# Fitting a nanobody to SdhE

This site on SdhE, an FAD assembly factor from Pseudomonadota, sets charged helical side chains beside a leucine-rich patch and a loop. A binder must cover nonpolar surface while compensating any polar groups it pulls away from water.

Target sequence: MLNAEILREAEQRRLAWRCRRGMLELDIVLQRFVSEHFSGLTLAEMEQLDALLELPDNVFWDLVQGVNPQPGMAQSSIILEKLRASRPSAEQEAA

Starting nanobody: EVQLVESGGGVVQPGGSLRLSCVASRIDVGLSTNAWYRQTPGNQRDWLATISIAGTTYYADSVKGRFTVSRDNAKNTVYLQMNSLRPEDTALYYCRDSKHGYWGQGTLVTVSS

Here is the predicted structure of the unmutated complex.
């Protein structure tokens, strides 16, 4: 019998694989995000993360940094807030 | 077993419009993230647009304001409306589904005067 735990675990494994991008800054943020938030993501949040992970690294990183807005930023705001909070020393990067 | 079939490519003049279609079989396009890419000879595939399961859209800067991704779940089809076409838009266009790494065969768009 397939249940919600099996589907959730499979989706989490798929998304975690996708969180390894090869861009150092983004990978640091994604690693912390996975550690801090994956167990608590709703299905809807995982679906929004799925879309962000389909973007090129530079586009995704721009969204995390709050620059170059896209039409979908409002609908993804919860995931983006969590990603921004997972940045190391994020407040020190503002000038 | 899963198939994505792109169509709607052709030859158009600069400033023209085309609508590409990506018809899926054995998956439901409404249950995955869908994206469009293009490729020119000798280059890697360039991302153009993404539409999430909830319908949220994202675009590359090179196509913002000119291209629109959309989806019709009843027809199991993803679309790319391309307006104000330019010679540099000439490429082979592919759709992609996030839940598997399948690429279709692509549909050719040629923009020439």
């Amino acid at each position: 019998m397939l249940n919600a735990e099996i589907l959730r675990e499979a989706e989490q494994r798929r998304l975690a694989w996708r969180c390894r991008r090869g861009m150092l800054e983004l990978d640091i943020v994604l690693q912390r995000f996975v550690s801090e938030h994956f167990s608590g993501l709703t299905l809807a949040e995982m679906e929004q993360l799925d879309a962000l992970l389909e973007l090129p690294d530079n586009v995704f990183w721009d969204l995390v940094q709050g620059v170059n807005p896209q039409p979908g930023m409002a609908q993804s705001s919860i995931i983006l807030e969590k990603l921004r909070a997972s940045r190391p020393s994020a407040e020190q990067e503002a000038a | 077993e899963v198939q994505l079939v792109e169509s709607g490519g052709g030859v158009v003049q600069p400033g023209g419009s085309l609508r590409l279609s990506c018809v899926a079989s054995r998956i439901d396009v409404g249950l995955s993230t869908n994206a469009w890419y293009r490729q020119t000879p000798g280059n890697q595939r360039d991302w153009l647009a993404t539409i999430s399961i909830a319908g949220t859209t994202y675009y590359a800067d090179s196509v913002k304001g000119r291209f629109t991704v959309s989806r019709d779940n009843a027809k199991n089809t993803v679309y790319l409306q391309m307006n104000s076409l330019r010679p540099e838009d000439t490429a082979l266009y592919y759709c992609r589904d996030s839940k598997h790494g399948y690429w279709g065969q692509g549909t050719l768009v040629t923009v020439s005067s």

All structures and outcomes here are predictions, with no affinity measurements behind them. Numbering runs sequentially along each chain, not by an antibody scheme. Each variant is compared with its parent, the best design so far. Replaced residues belong to the nanobody, and their contact partners to SdhE.

## The leucine patch and CDR2

Does complementarity improve with valine in place of Thr56, isoleucine in place of Thr57, and glutamate in place of both Tyr58 and Ser98? Tyr58 lies against SdhE's Leu52, Leu55 and Leu63; Ser98 hydrogen-bonds to Asp50.

Result: No, predicted binding worsens greatly, and no reliable pose emerges. Negative charges probably suit neither the leucines nor Asp50.

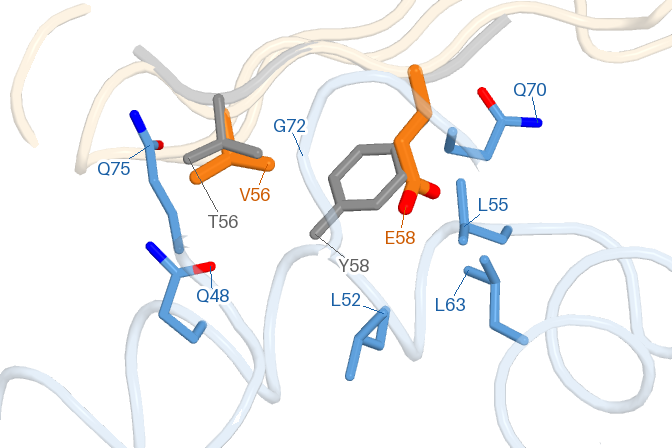
Glu58 and Val56 overlaid on the parent's pose near SdhE's Leu55 and Gln75, with old side chains gray, new ones orange and target residues blue. These views use one predicted model apiece and draw its polar contacts as dashes; the text follows the consensus of the predictions, so the two can differ.

How is binding favourability affected by histidine in place of Tyr58 and arginine in place of Tyr59? Tyr58 covers the leucines, while Tyr59's backbone hydrogen-bonds to SdhE's Gln70.

Result: Computed favourability drops sharply, leaving the pose uncertain. Histidine may be too small and polar for the patch.

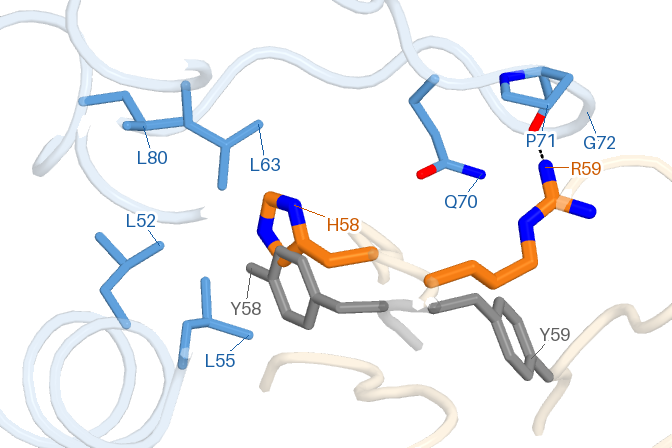
His58 and Arg59 near SdhE's Leu55, Leu63 and Gln70.

Which way would binding move with isoleucine in place of Leu31 and proline in place of Ile53? Leu31 has no steady partner; Ile53 rests against SdhE's Glu47.

Result: Far downward, the prediction says, with no dependable pose. Proline may distort CDR2 by restricting its backbone.

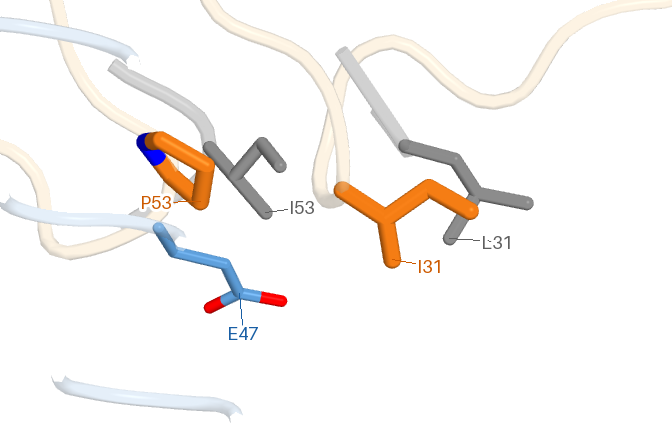
Pro53 and Ile31, shown with SdhE's Glu47.

## The acidic helix

Does the fit improve with valine in place of Thr33, leucine in place of Thr57, histidine in place of Ser98 and phenylalanine in place of Lys99? Thr33 and Ser98 both hydrogen-bond to SdhE's Asp50.

Result: No, modelled binding worsens, and the pose is unresolved. Losing both hydroxyls beside Asp50 is a plausible cause.

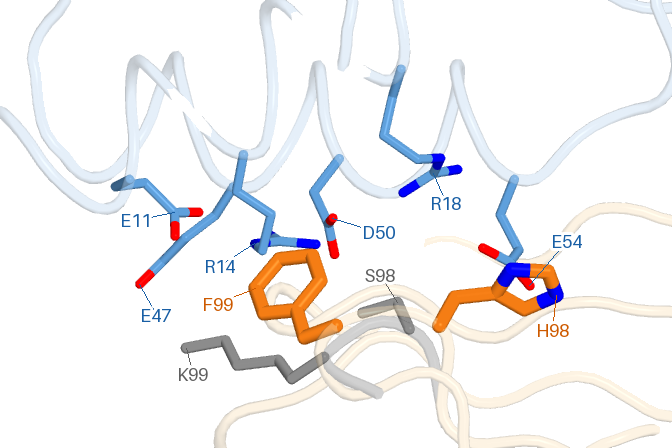
His98 and Phe99 overlaid near SdhE's Arg14 and Asp50.

What happens to favourability with lysine in place of Thr33 and tyrosine in place of Arg96? Thr33 meets SdhE's Asp50, and Arg96 forms a salt bridge with Glu54.

Result: Predicted favourability falls steeply, without a trustworthy pose. Tyrosine cannot keep the salt bridge, and lysine may not fit threonine's space.

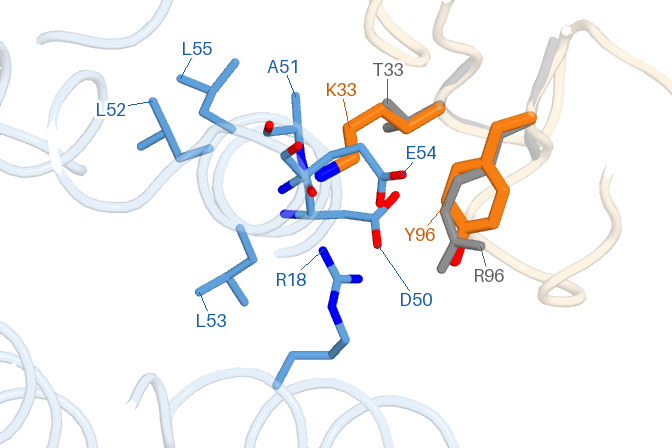
Lys33 and Tyr96 overlaid near SdhE's Asp50 and Glu54.

Where would binding go with arginine in place of Thr33, lysine in place of both Thr56 and Arg96, and phenylalanine in place of Tyr59? Thr33 and Arg96 hold SdhE's Asp50 and Glu54.

Result: Far downward in the model, with placement unclear. Added positive charge seems insufficient near these acids, perhaps because size and reach also matter.

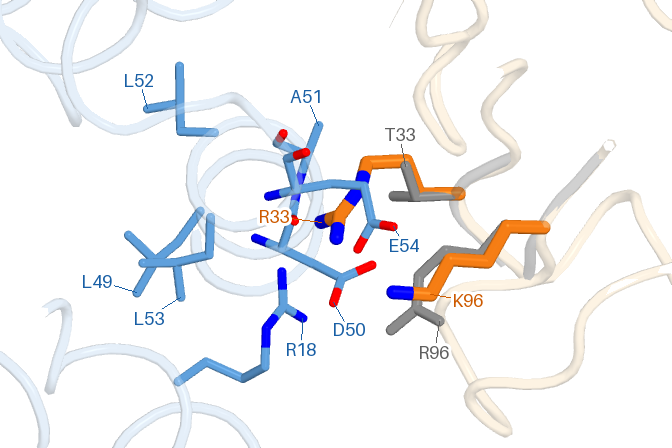
Arg33 and Lys96 overlaid near SdhE's Asp50, Ala51 and Glu54.

## CDR2 and its neighbours

Is complementarity better with serine in place of Thr56, tyrosine in place of Thr57, isoleucine in place of Tyr58 and glutamate in place of Ser98? Tyr58 spans SdhE's leucines, and Ser98 sits by Asp50 and Glu54.

Result: No, expected binding is much weaker, with no settled pose. Isoleucine may cover less than a ring, and the acids may repel glutamate.

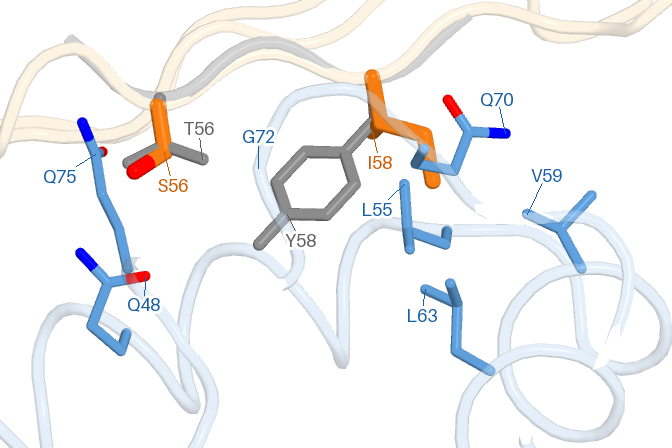
Ile58 and Ser56 overlaid near SdhE's Leu55, Leu63 and Gln75.

How does favourability respond to valine in place of both Ile53 and Thr56? Ile53 touches SdhE's Glu47; Thr56 lies against Gly72 and hydrogen-bonds to Gln75.

Result: Predicted favourability rises, and this variant becomes the parent. Val53 keeps the Glu47 contact, while Val56 grazes Met73. The Gln75 bond appears dispensable, but these contacts do not explain the gain.

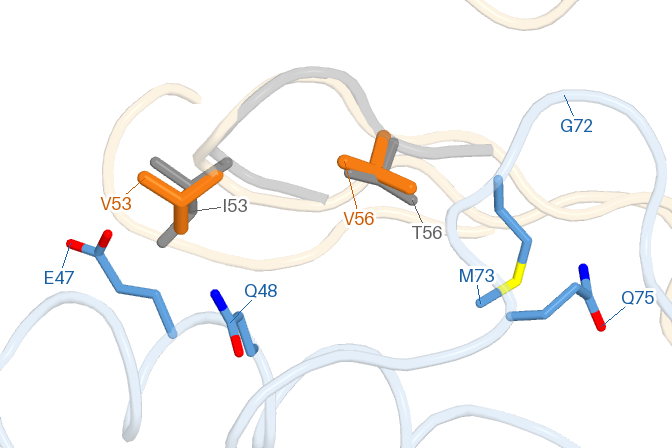
Val56 and Val53 near SdhE's Glu47, Gly72 and Met73.

If the parent acquires tyrosine in place of both Thr33 and Val53, leucine in place of Tyr58 and asparagine in place of Tyr59, where does binding move? The old residues contact SdhE's Asp50, Glu47, leucines and Gln70, respectively.

Result: Steeply downward, by prediction, with no credible pose. Two new rings may crowd the helix while the leucines lose their aromatic cover.

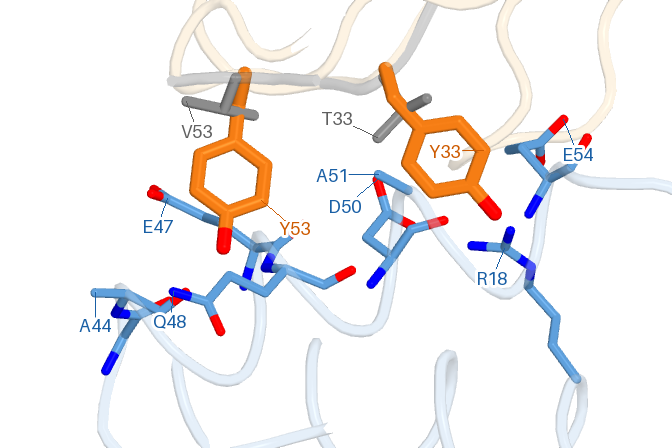
Tyr33 and Tyr53 overlaid near SdhE's Glu47 and Asp50.

## CDR3 and the aromatic contacts

Does complementarity improve with histidine in place of Ser98 and arginine in place of Lys99? Ser98 bonds to SdhE's Asp50 and, through its backbone, to Arg14, which Lys99 also touches.

Result: No, computed binding is far poorer and the pose doubtful. Histidine may be too bulky, though its effect is not isolated.

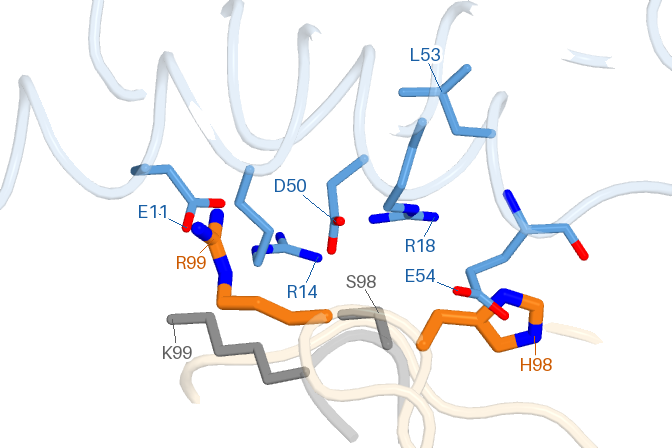
His98 and Arg99 overlaid near SdhE's Glu11, Arg14 and Asp50.

How is favourability affected by arginine in place of Tyr58 and alanine in place of Arg96? The originals engage SdhE's leucines and Glu54.

Result: Modelled favourability plunges, and no clear pose remains. Charge on a nonpolar patch and a lost salt bridge could both contribute.

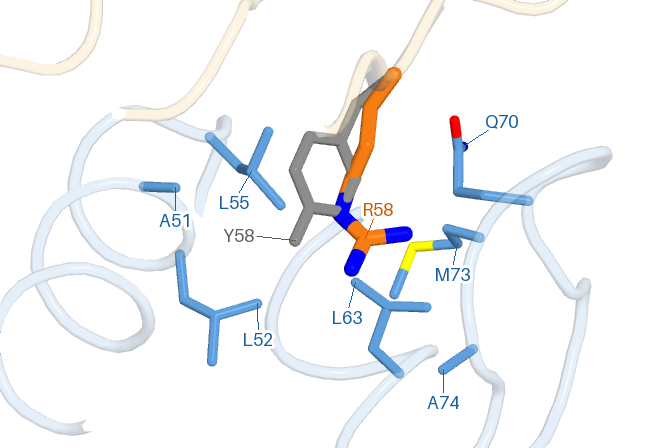
Arg58 overlaid near SdhE's Leu52, Leu55 and Leu63.

Which direction would binding take with valine in place of Thr33 and glutamine in place of Ser98? Both originals hydrogen-bond to SdhE's Asp50, and Thr33 also to Ala51's backbone.

Result: A large fall is predicted, with uncertain placement. Valine has threonine's shape without its hydroxyl, and glutamine may be too long to bond as serine does.

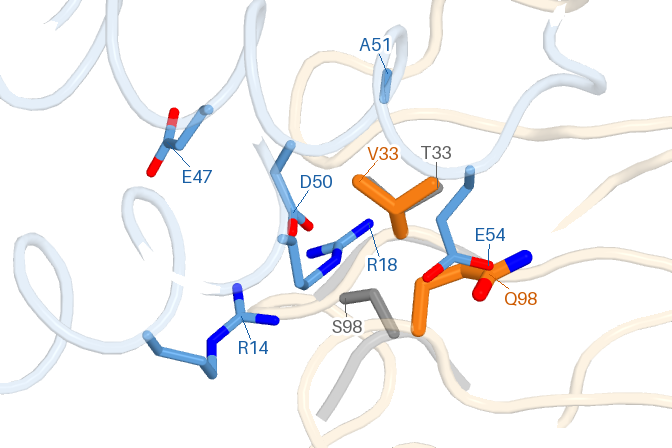
Gln98 and Val33 overlaid near SdhE's Asp50 and Ala51.

Is the fit better with tyrosine in place of Ser52, leucine in place of Tyr59, and asparagine in place of both Ser98 and Lys99? Ser52 brushes SdhE's Ala51, Tyr59 meets Gln70, and the last two contact Arg14.

Result: No, predicted binding weakens greatly, without a reliable pose. Either serine's position may lack room for more bulk.

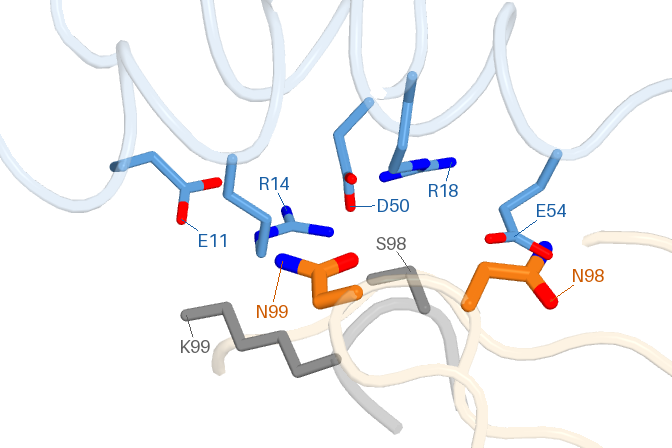
Asn98 and Asn99 overlaid near SdhE's Arg14 and Asp50.

How does favourability change with phenylalanine in place of both Tyr58 and Tyr59, serine in place of Asp97 and arginine in place of Lys99? The tyrosines meet SdhE's leucines and Gln70, Asp97 has no steady partner, and Lys99 touches Arg14.

Result: Computed favourability goes up, making this the parent. Both phenylalanines keep the old contacts, and Ser97 gains no steady ones. Arg99 forms a salt bridge with Glu11, despite lying near the like-charged Arg14. That bridge and a less polar ring on the leucines may help, but neither is tested alone.

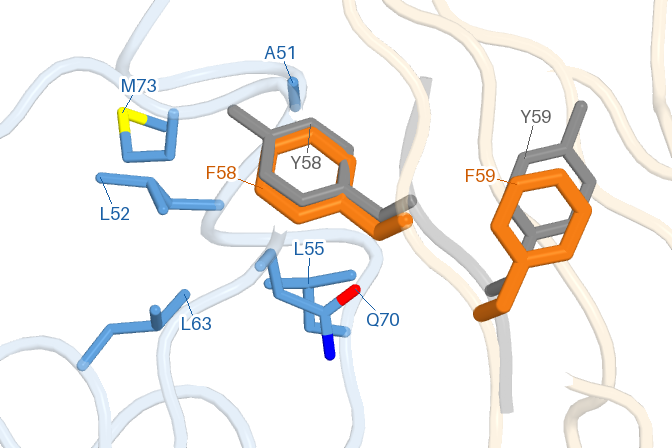
Phe58 and Phe59 near SdhE's Leu52, Leu55, Leu63 and Gln70.

## Between the target's helix and loop

Where would binding move with valine in place of Thr33, serine in place of Val56, and tyrosine in place of both Phe58 and Phe59? Thr33 bonds to SdhE's Asp50 and Ala51, Val56 touches Gly72 and Met73, and both phenylalanines contact Gln70.

Result: Far downward, as modelled. Val33 keeps its packing but loses the hydrogen bonds, and positions 56 and 58 lose Met73. Tyr58 gains bonds to SdhE's Ser76 and Gly72 backbone, yet these and other new loop bonds apparently cannot compensate.

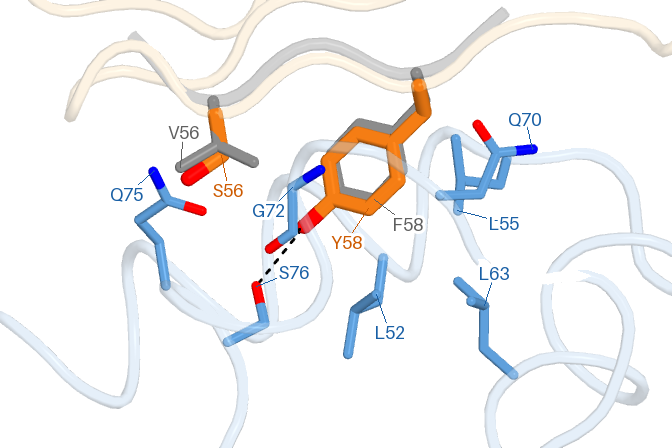
Tyr58 and Ser56 near SdhE's Gly72, Gln75 and Ser76.

Does complementarity improve with arginine in place of Ser52, isoleucine in place of Val53, serine in place of Thr57 and leucine in place of Phe59? Ser52 grazes SdhE's Ala51, Val53 touches Glu47, and the others adjoin Gln70.

Result: No, expected binding is much worse, and the pose is unresolved. Arginine may crowd the helix near Ala51.

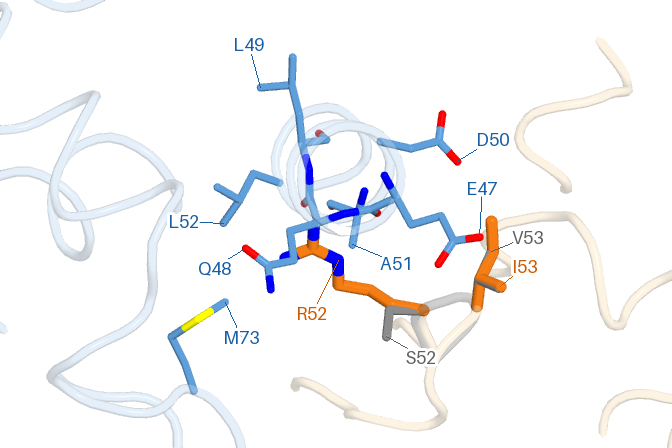
Arg52 and Ile53 overlaid near SdhE's Glu47 and Ala51.

## The whole interface

The best design carries Val53, Val56, Phe58, Phe59, Ser97 and Arg99. It is predicted to bind far better than the starting nanobody, with moderate confidence in its interface.

Final sequence: EVQLVESGGGVVQPGGSLRLSCVASRIDVGLSTNAWYRQTPGNQRDWLATISVAGVTFFADSVKGRFTVSRDNAKNTVYLQMNSLRPEDTALYYCRSSRHGYWGQGTLVTVSS

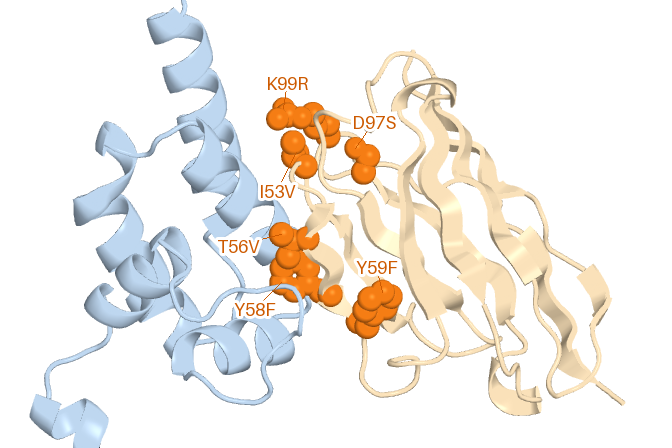
The final complex, with SdhE pale blue, the nanobody pale orange and changed side chains as orange spheres.

The predictions favour small hydroxyl side chains at nanobody positions 33 and 98, facing SdhE's Asp50, and arginines at 96 and 99, paired with its Glu54 and Glu11. They favour a nonpolar aromatic ring at 58 over the target's leucines, supported by framework Trp47, with compact valines at 53 and 56. Position 59 bonds through its backbone and accepts tyrosine or phenylalanine.

Because replacements come in groups, the cautions are inferences: avoid bulk at 33, 52 and 98, charge or loss of the ring at 58, and proline at 53, and do not trade hydrogen bonds to the acidic helix for new ones along the target's loop.